# Mutating a minibinder against an ABC transporter ATP-binding protein

The target was an ABC transporter ATP-binding protein from Actinomycetes.

Target sequence: MSRSNAGAAVWLESVSKSYPGKPPVQALREVSQAFRVGTFTAIMGPSGSGKSTLLQCAAGLDRPQRGRVWLGDTDLTRLSEQKRTILRRQRIGFVFQQFNLMSALTVTQNVELPLRLNGTAIDDRLIDAALRQVGLAEFAHRRPAELSGGQQQRVAVARAVVTQPEVMFADEPTGALDLRSGREVLEIFRATVDESGQTIIMVTHDPQVASHADAVLFLADGRIVRTLPASPAEAIAAELTRITGPAVR

Starting minibinder sequence: MSKEIKKLLEKVIKLLKDINSEKVKKFRKKLEEFKKLDDEEFEEKKGEYMYKLIEAAEEVIMEFFFSGDDIDKETKNKVREAYEAFQRFLYKL

Predicted structure:
């Protein structure tokens, strides 16, 4: 593979991953994809298409059996598990659908947790900026039980960005939220990309959610089968129907 | 329980083994109880244990990273590594 990955925050080079079973599940089949710095990419596909596996391999949470995964110029696939853990802590942000906040911690404490885990001095200005970025500065002393689900997810976004990661991964980040709360979270994602140059890679089932991205990748049977640029939800939905429908001759 | 989940669980337990803290001992005890579940018990009880494990993990994090207590760096590193493995365990569970 040439060095045509210049400007990529994350790059997958012929990545394959299978899981044991009868028959074995081939989750990814020689997937190659570059994710450009400062872009927001959505990954879609039917259940079982490999979306979560692709995200986990790209984030260094899982090791592919073949191929390489790069974060910038660092080959994650050649790192020890210990070095991958350190890299994830320092250079990657993550937003999950569930178990996003520690209930015993205040909003501020949740946001500063990654910094405390890194052993760096707490910069109150950085915490305040992250909370303002997600519109929750006045909730700093509250605990998660005092917040709506949408507000809790916005705290999780602030926590993910406070370390100024090179890439933020999101796995169904609005899947547990009502429509309005989900839209607010996605607008924050959009703003972090547009205003701060953040790179975001998100998995979603929902064309409305994917419509916020700069590009939409479609997975089927462990392969990227289609890429759309920024598109309205109805165009994304139509393409999803086309790739999951019966074959046409 | 998958091999991958079991491997992560064993890693968390191993990292916490010799830490002299009542909250760490409580967390490790609950992890050991969860590890001993057979496949039927696992499917039946995993939701209940998940909340109990999260609560115990939070107490450990509060003690080691928010309390202001003077705790040696090597012990903090073990707790940090255990917590990161625990987060991966929860994600895959």
């Amino acid at each position: 593979m040439s060095r045509s990955n210049a400007g990529a925050a994350v790059w997958l080079e012929s990545v394959s991953k299978s899981y044991p079973g009868k028959p074995p599940v081939q989750a990814l089949r020689e997937v190659s994809q570059a994710f450009r710095v400062g872009t927001f990419t959505a990954i879609m596909g039917p259940s079982g298409s490999g979306k979560s596996t692709l995200l986990q391999c790209a984030a260094g949470l899982d090791r592919p059996q073949r191929g390489r995964v790069w974060l910038g110029d660092t080959d994650l696939t050649r790192l020890s598990e210990q070095k991958r853990t350190i890299l994830r802590r320092q250079r990657i942000g993550f937003v999950f659908q569930q178990f996003n906040l520690m209930s015993a911690l205040t909003v501020t404490q949740n946001v500063e947790l990654p910094l405390r885990l890194n052993g760096t001095a707490i910069d109150d200005r950085l915490i305040d900026a992250a909370l303002r970025q997600v519109g929750l500065a006045e909730f700093a002393h509250r605990r998660p039980a005092e917040l709506s689900g949408g507000q809790q997810q916005r705290v999780a976004v602030a926590r993910a960005v406070v370390t100024q990661p090179e890439v933020m991964f999101a796995d169904e980040p609005t899947g547990a939220l009502d429509l309005r709360s989900g839209r607010e979270v996605l607008e924050i994602f959009r703003a972090t990309v547009d205003e701060s140059g953040q790179t975001i890679i998100m998995v979603t089932h929902d064309p409305q959610v994917a419509s916020h991205a700069d590009a939409v990748l479609f997975l089927a049977d462990g392969r990227i089968v289609r890429t759309l640029p920024a598109s309205p939800a109805e165009a994304i939905a139509a393409e999803l129907t086309r790739i999951t429908g019966p074959a046409v001759r | 329980m998958s091999k991958e989940i079991k491997k992560l669980l064993e890693k968390v337990i191993k990292l916490l083994k010799d830490i002299n803290s009542e909250k760490v001992k409580k967390f490790r005890k609950k992890l050991e109880e969860f590890k001993k579940l057979d496949d039927e018990e696992f499917e039946e009880k995993k939701g209940e244990y998940m909340y109990k494990l999260i609560e115990a993990a939070e107490e450990v994090i509060m003690e080691f990273f928010f309390s202001g207590d003077d705790i040696d760096k090597e012990t903090k590193n073990k707790v940090r590594e255990a917590y990161e493995a625990f987060q991966r365990f929860l994600y895959k569970l």

All structures and outcomes described here were predicted by computer rather than measured.

(1) Let's talk about M62→D. This mutation left predicted binding about the same as in the starting design. M62, on the binder's third helix, had rested against target L105, whereas the shorter aspartate only grazed that leucine. Elsewhere, binder Y51 picked up a contact with target F99. Trading a greasy side chain for a charged one can be costly at an interface, so the tolerance here suggested that the methionine contributed little. The starting design remained the best so far.

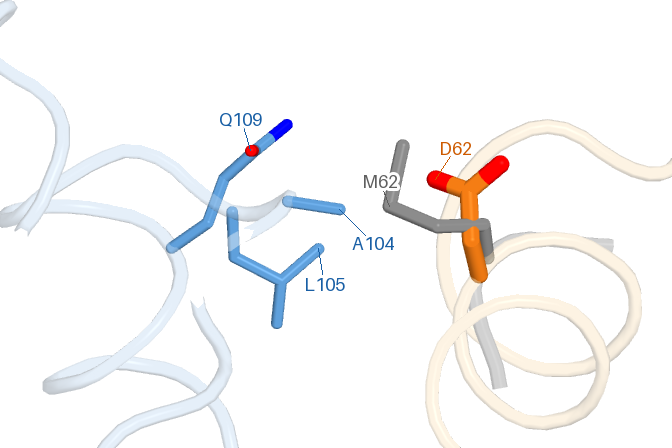
Binder M62→D beside target A104, L105 and Q109, with the old side chain in gray, the new one in orange and the target's residues in blue. Dashes in these pictures mark polar contacts in a single prediction; the text goes by what most predictions agree on, which may be fewer bonds.

(2) When I5→L and M62→D were introduced together, predicted binding stayed about level. Binder position 5, in the first helix, had no lasting contact with the target as either isoleucine or leucine. This time the aspartate at binder position 62 did settle against target L105, as the methionine had. Whether that contact was close or glancing seemed to matter little, and neither mutation was kept.

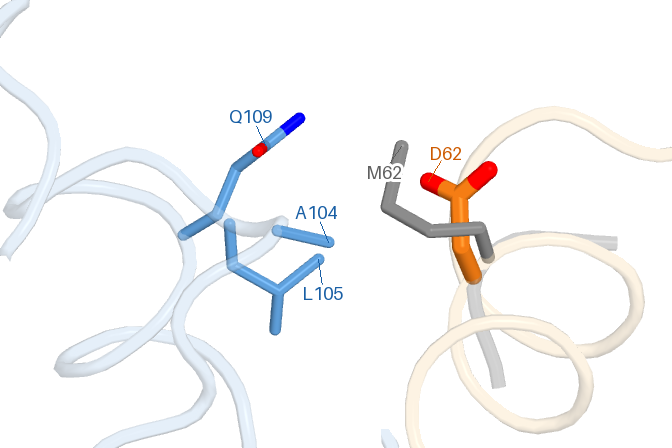
Binder M62→D with target A104, L105 and Q109.

(3) Applied to this binder, R88→N was predicted to be highly detrimental to binding. Binder R88, on the fourth helix, had lain against target L61, hydrogen-bonded to its backbone and formed a salt bridge with target E81, although it also sat near the positive charge of the target's own R88. With asparagine, the binder could not be placed reliably on the target, leaving no new contacts to inspect. A short polar side chain plausibly could not cover the leucine as arginine's long hydrocarbon stem had. The mutation was dropped.

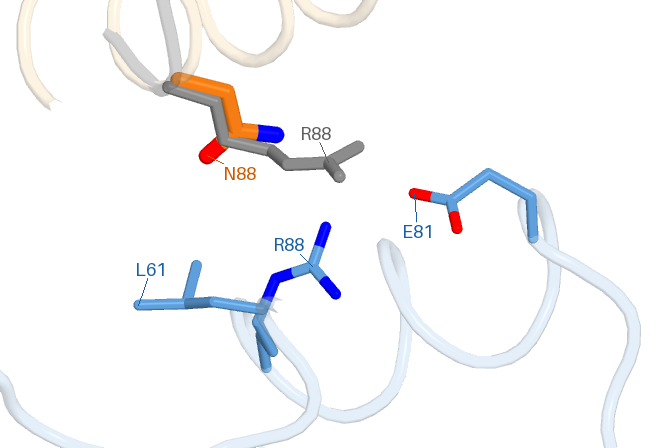
Binder R88→N, overlaid on the earlier design's pose, with target L61, E81 and R88.

(4) Once M50→W and F66→E were in the sequence, predicted affinity was far lower. Both positions lie on the binder's third helix, where M50 had touched target F99 and F66 had nestled among target L105, Q109, L113 and R116. The candidate had no dependable binding arrangement and was discarded. Putting a carboxylate against leucines in place of an aromatic ring was a likely cause, but the bulky tryptophan arrived at the same time and could have shared the blame.

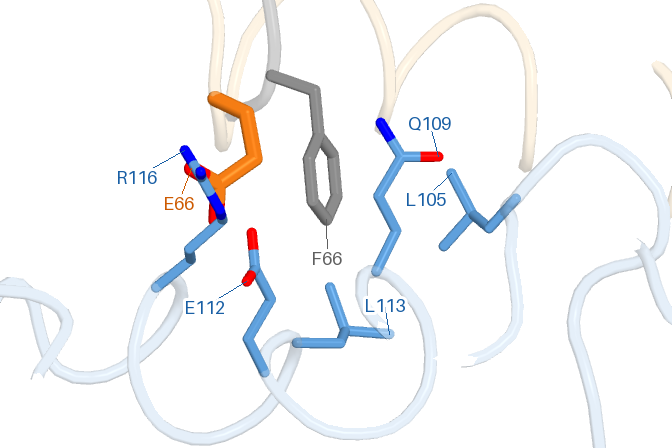
Binder F66→E, overlaid on the earlier design's pose, with target L105, Q109, E112, L113 and R116.

(5) Against the target, the K92→A candidate was predicted to perform worse than the best design so far. K92, near the end of the binder's fourth helix, had made a hydrogen bond to target Q56 and a salt bridge with target D62. Alanine has neither the reach nor the charge for those interactions, and it made no consistent contact with the target. Their loss probably explained the decline, and the lysine stayed.

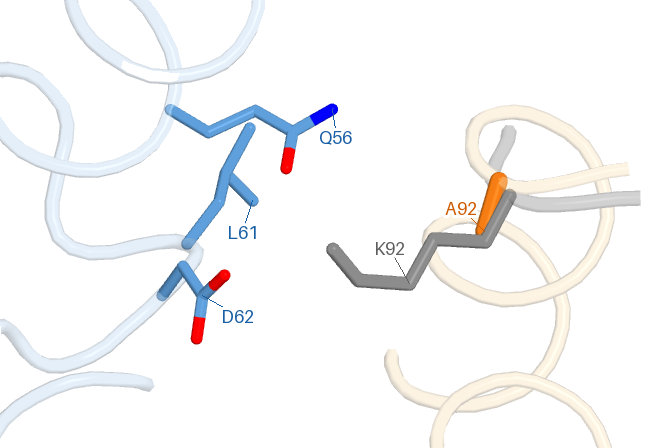
Binder K92→A with target Q56, L61 and D62.

(6) Now consider K92→R, which made little difference to predicted binding. Arginine preserved the salt bridge with target D62 and hydrogen-bonded to the backbone of target L61 in place of Q56. Binder E58 also gained a packing contact with target S103. Taken with the alanine result, this suggested that a long, positive side chain near target D62 mattered more than the particular hydrogen-bond partner. The mutation was not carried forward.

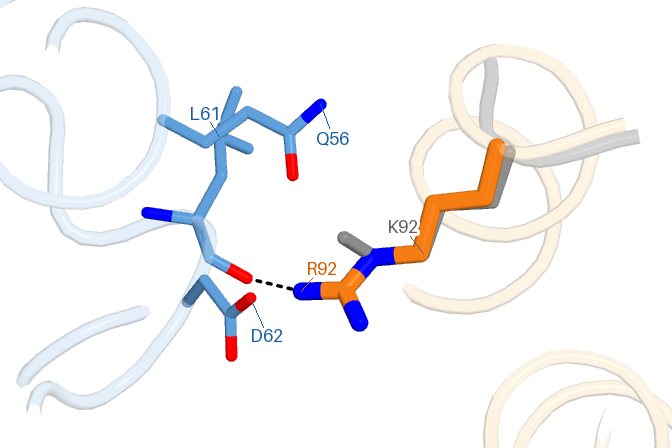
Binder K92→R with target Q56, L61 and D62.

(7) In this binder, R88→I was predicted to benefit binding. Isoleucine still leaned on target L61, but gave up arginine's hydrogen bond to that residue's backbone and its salt bridge with target E81. Nearby, binder E84 stopped packing against target R89, and binder K92 lost its hydrogen bond to target Q56. A nonpolar partner for the leucine, together with relief from repulsion by target R88, apparently outweighed those losses. Removing the charge could not have been enough alone, since asparagine had removed it too. This candidate became the best design so far.

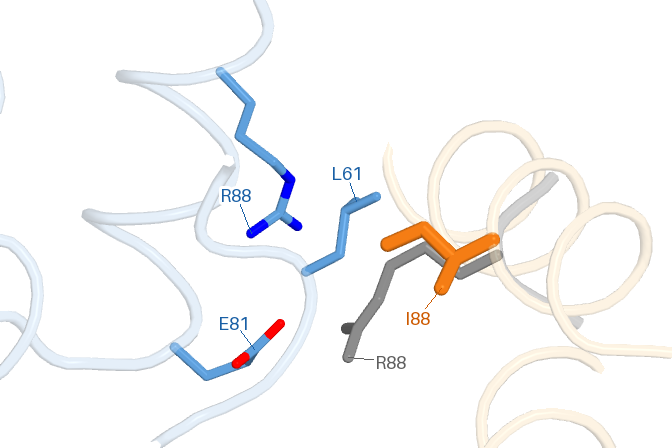
Binder R88→I with target L61, E81 and R88.

(8) With Y83→E and I88→A added to that design, expected affinity fell sharply. Binder Y83, on the fourth helix, had covered a hydrophobic patch formed by target M102, L113 and L117, while binder I88 had met target L61. No trustworthy placement emerged for the candidate. Glutamate is a poor match for an oily patch and alanine offers a leucine little surface, so either mutation or both could have been responsible. Neither was kept.

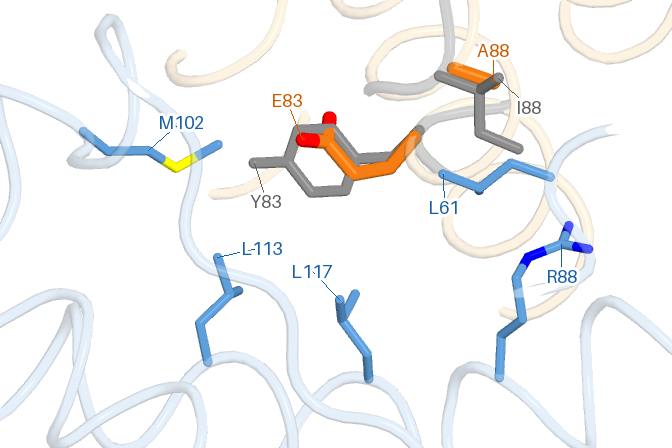
Binder Y83→E and I88→A, overlaid on the earlier design's pose, with target L61, R88, M102, L113 and L117.

(9) The candidate carrying E58→S and L90→V performed far better in the predictions than the best design so far. Binder E58, on the third helix, had touched target M102 and hydrogen-bonded to the side chain and backbone of target S103. Serine fitted against target M102, S103 and A104, with hydrogen bonds to S103 and the backbone of A104. On the fourth helix, binder L90 had lacked any stable target contact, and valine just brushed target N100. Binder I61 also shifted from target M102 to L113, and binder F66 reached target E112. The small serine may have let the helix sit more snugly against this target loop, but neither mutation was tried alone, so the credit could not be divided. Both joined R88→I in the best design so far.

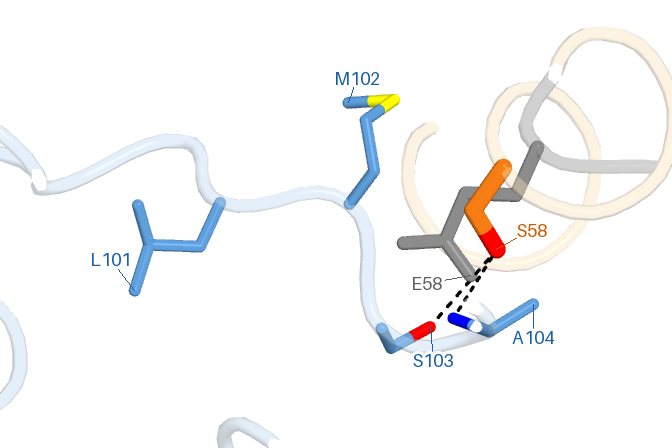
Binder E58→S with target L101, M102, S103 and A104.

(10) Let's turn to E59→F and Y91→L. Together they hurt predicted binding. On the binder's third helix, E59 had only skimmed target A104, and phenylalanine made fuller contact with it. On the fourth, Y91 had lain against target Q56, L61, F96 and D171, with a hydrogen bond to D171, whereas leucine retained only L61 and F96. Tyrosine's ring and hydroxyl suit such a mixed nonpolar and polar site, so their loss was the likelier explanation, though the paired change left that uncertain. Both mutations were set aside.

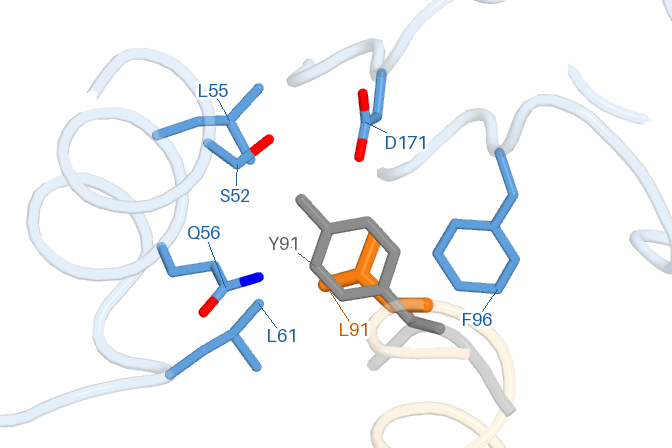
Binder Y91→L with target S52, L55, Q56, L61, F96 and D171.

(11) When E4→K was introduced, modelled binding stayed about the same. E4, on the binder's first helix, had held its negative charge close to that of target D62. Lysine turned this into a salt bridge, and binder K92 regained its hydrogen bond to target Q56. These contacts looked favorable and did not explain the lack of improvement. The mutation was not adopted.

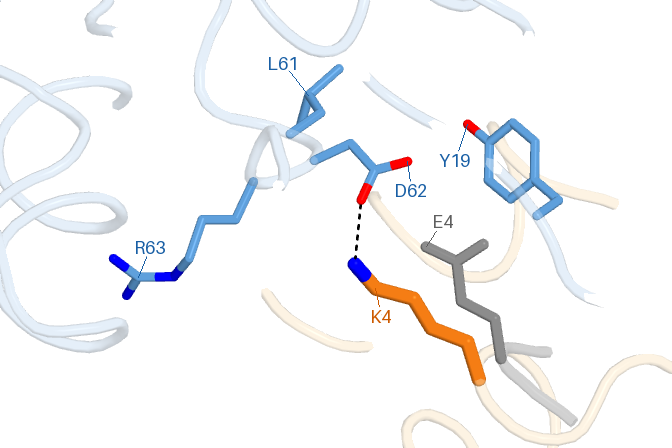
Binder E4→K with target Y19, L61, D62 and R63.

(12) Applied together, E59→W and F66→S were predicted to be very damaging to binding. Tryptophan pressed against target A104, which binder E59 had hardly reached. Binder F66 had been seated among target L105, Q109, E112, L113 and R116, but serine made only faint contact with L105, Q109 and R116. Binder S58 also lost its hydrogen bond to target S103. Contacts gained by binder M62, E84 and K92, with target A104, R89 and Q56 respectively, did not compensate, and the candidate was dropped. As in candidate 4, removal of the F66 ring was the main suspect, although again it was not the only change.

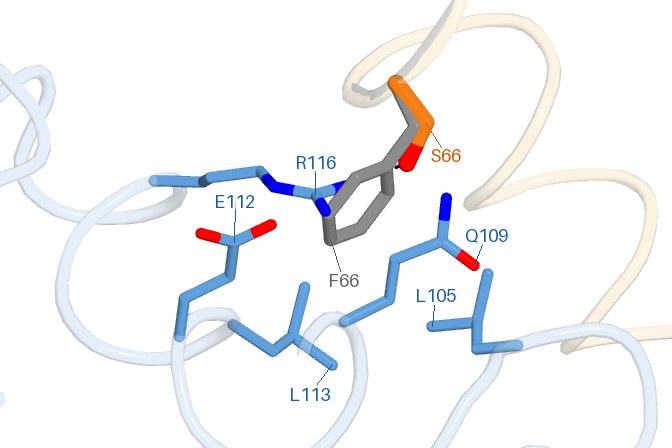
Binder F66→S with target L105, Q109, E112, L113 and R116.

(13) Once I88→D was in the sequence, computed affinity was much lower. Binder I88 had rested on target L61, and with aspartate there the prediction found no convincing way to dock the binder. A negative charge might have seemed a natural partner for target R88. Yet aspartate, like asparagine, is short and polar, and the similar results suggested that nonpolar contact with the leucine was the greater need. Isoleucine stayed.

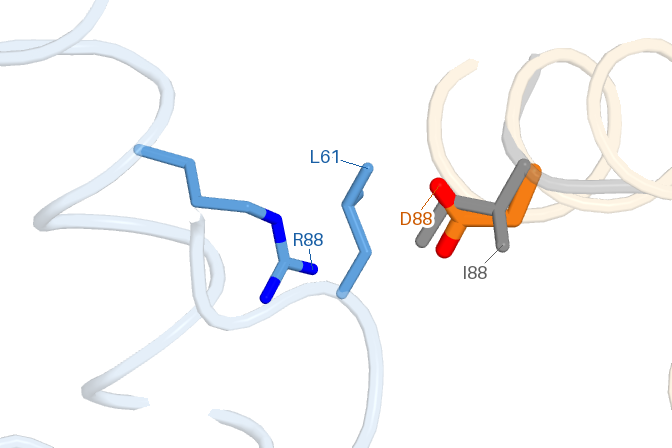
Binder I88→D, overlaid on the earlier design's pose, with target L61 and R88.

(14) Against the target, the candidate with D38→S and M62→D was predicted to perform on par with the best design so far. Binder position 38, in a loop, had no persistent target contact before or after. Aspartate at binder position 62 took over methionine's contact with target L105, and binder I61 regained contact with target M102. Position 62 again appeared to tolerate the swap, and neither mutation was kept.

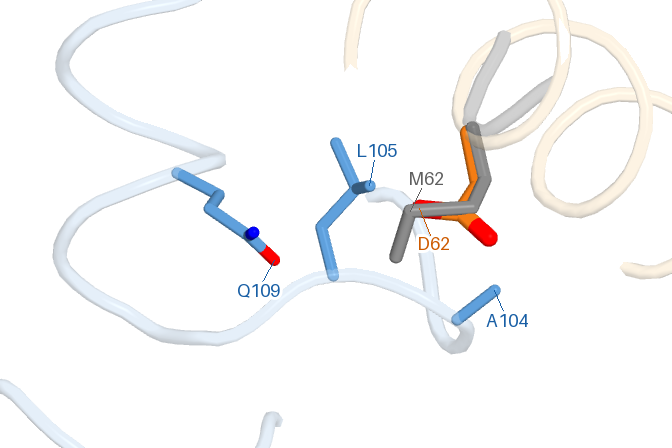
Binder M62→D alongside target A104, L105 and Q109.

The best design overall was candidate 9, which carried E58→S, R88→I and L90→V. It was predicted to bind far better than the starting design, and its interface was modelled with confidence.

Final sequence: MSKEIKKLLEKVIKLLKDINSEKVKKFRKKLEEFKKLDDEEFEEKKGEYMYKLIEAASEVIMEFFFSGDDIDKETKNKVREAYEAFQIFVYKL

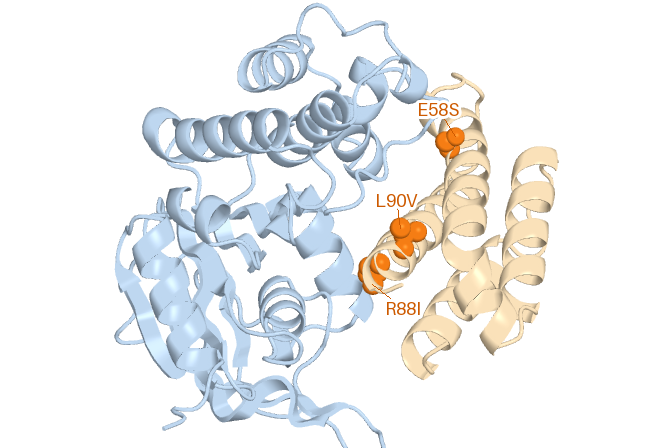
The whole final complex, with the target in pale blue, the binder in pale orange and the side chains that differ from the start as orange spheres.

The predictions favored a binder that met this target with its third and fourth helices and covered the target's nonpolar patches. Binder F66 sat by target L105 and L113, binder Y83 on target M102, L113 and L117, and binder Y91 against target L61 and F96 with a hydrogen bond to D171. Aromatic side chains looked preferable at these positions, though each was only replaced alongside another mutation. At binder position 88, hydrophobic isoleucine against target L61 did best of the residues tried. Binder I61, F65, R80 and E84 also lined the interface but were never varied.

Among polar contacts, the predictions favored lysine or arginine at binder position 92, facing target D62. They also favored a small hydrogen-bonding serine at binder position 58, beside target S103 and A104, when paired with valine at binder position 90. The mutations tried at binder positions 4, 5, 38 and 62 offered no clear gain. The predictions argued against short polar residues at binder position 88, against alanine at 92 and, less certainly, against trading the rings at 66, 83 and 91 for acidic or smaller side chains.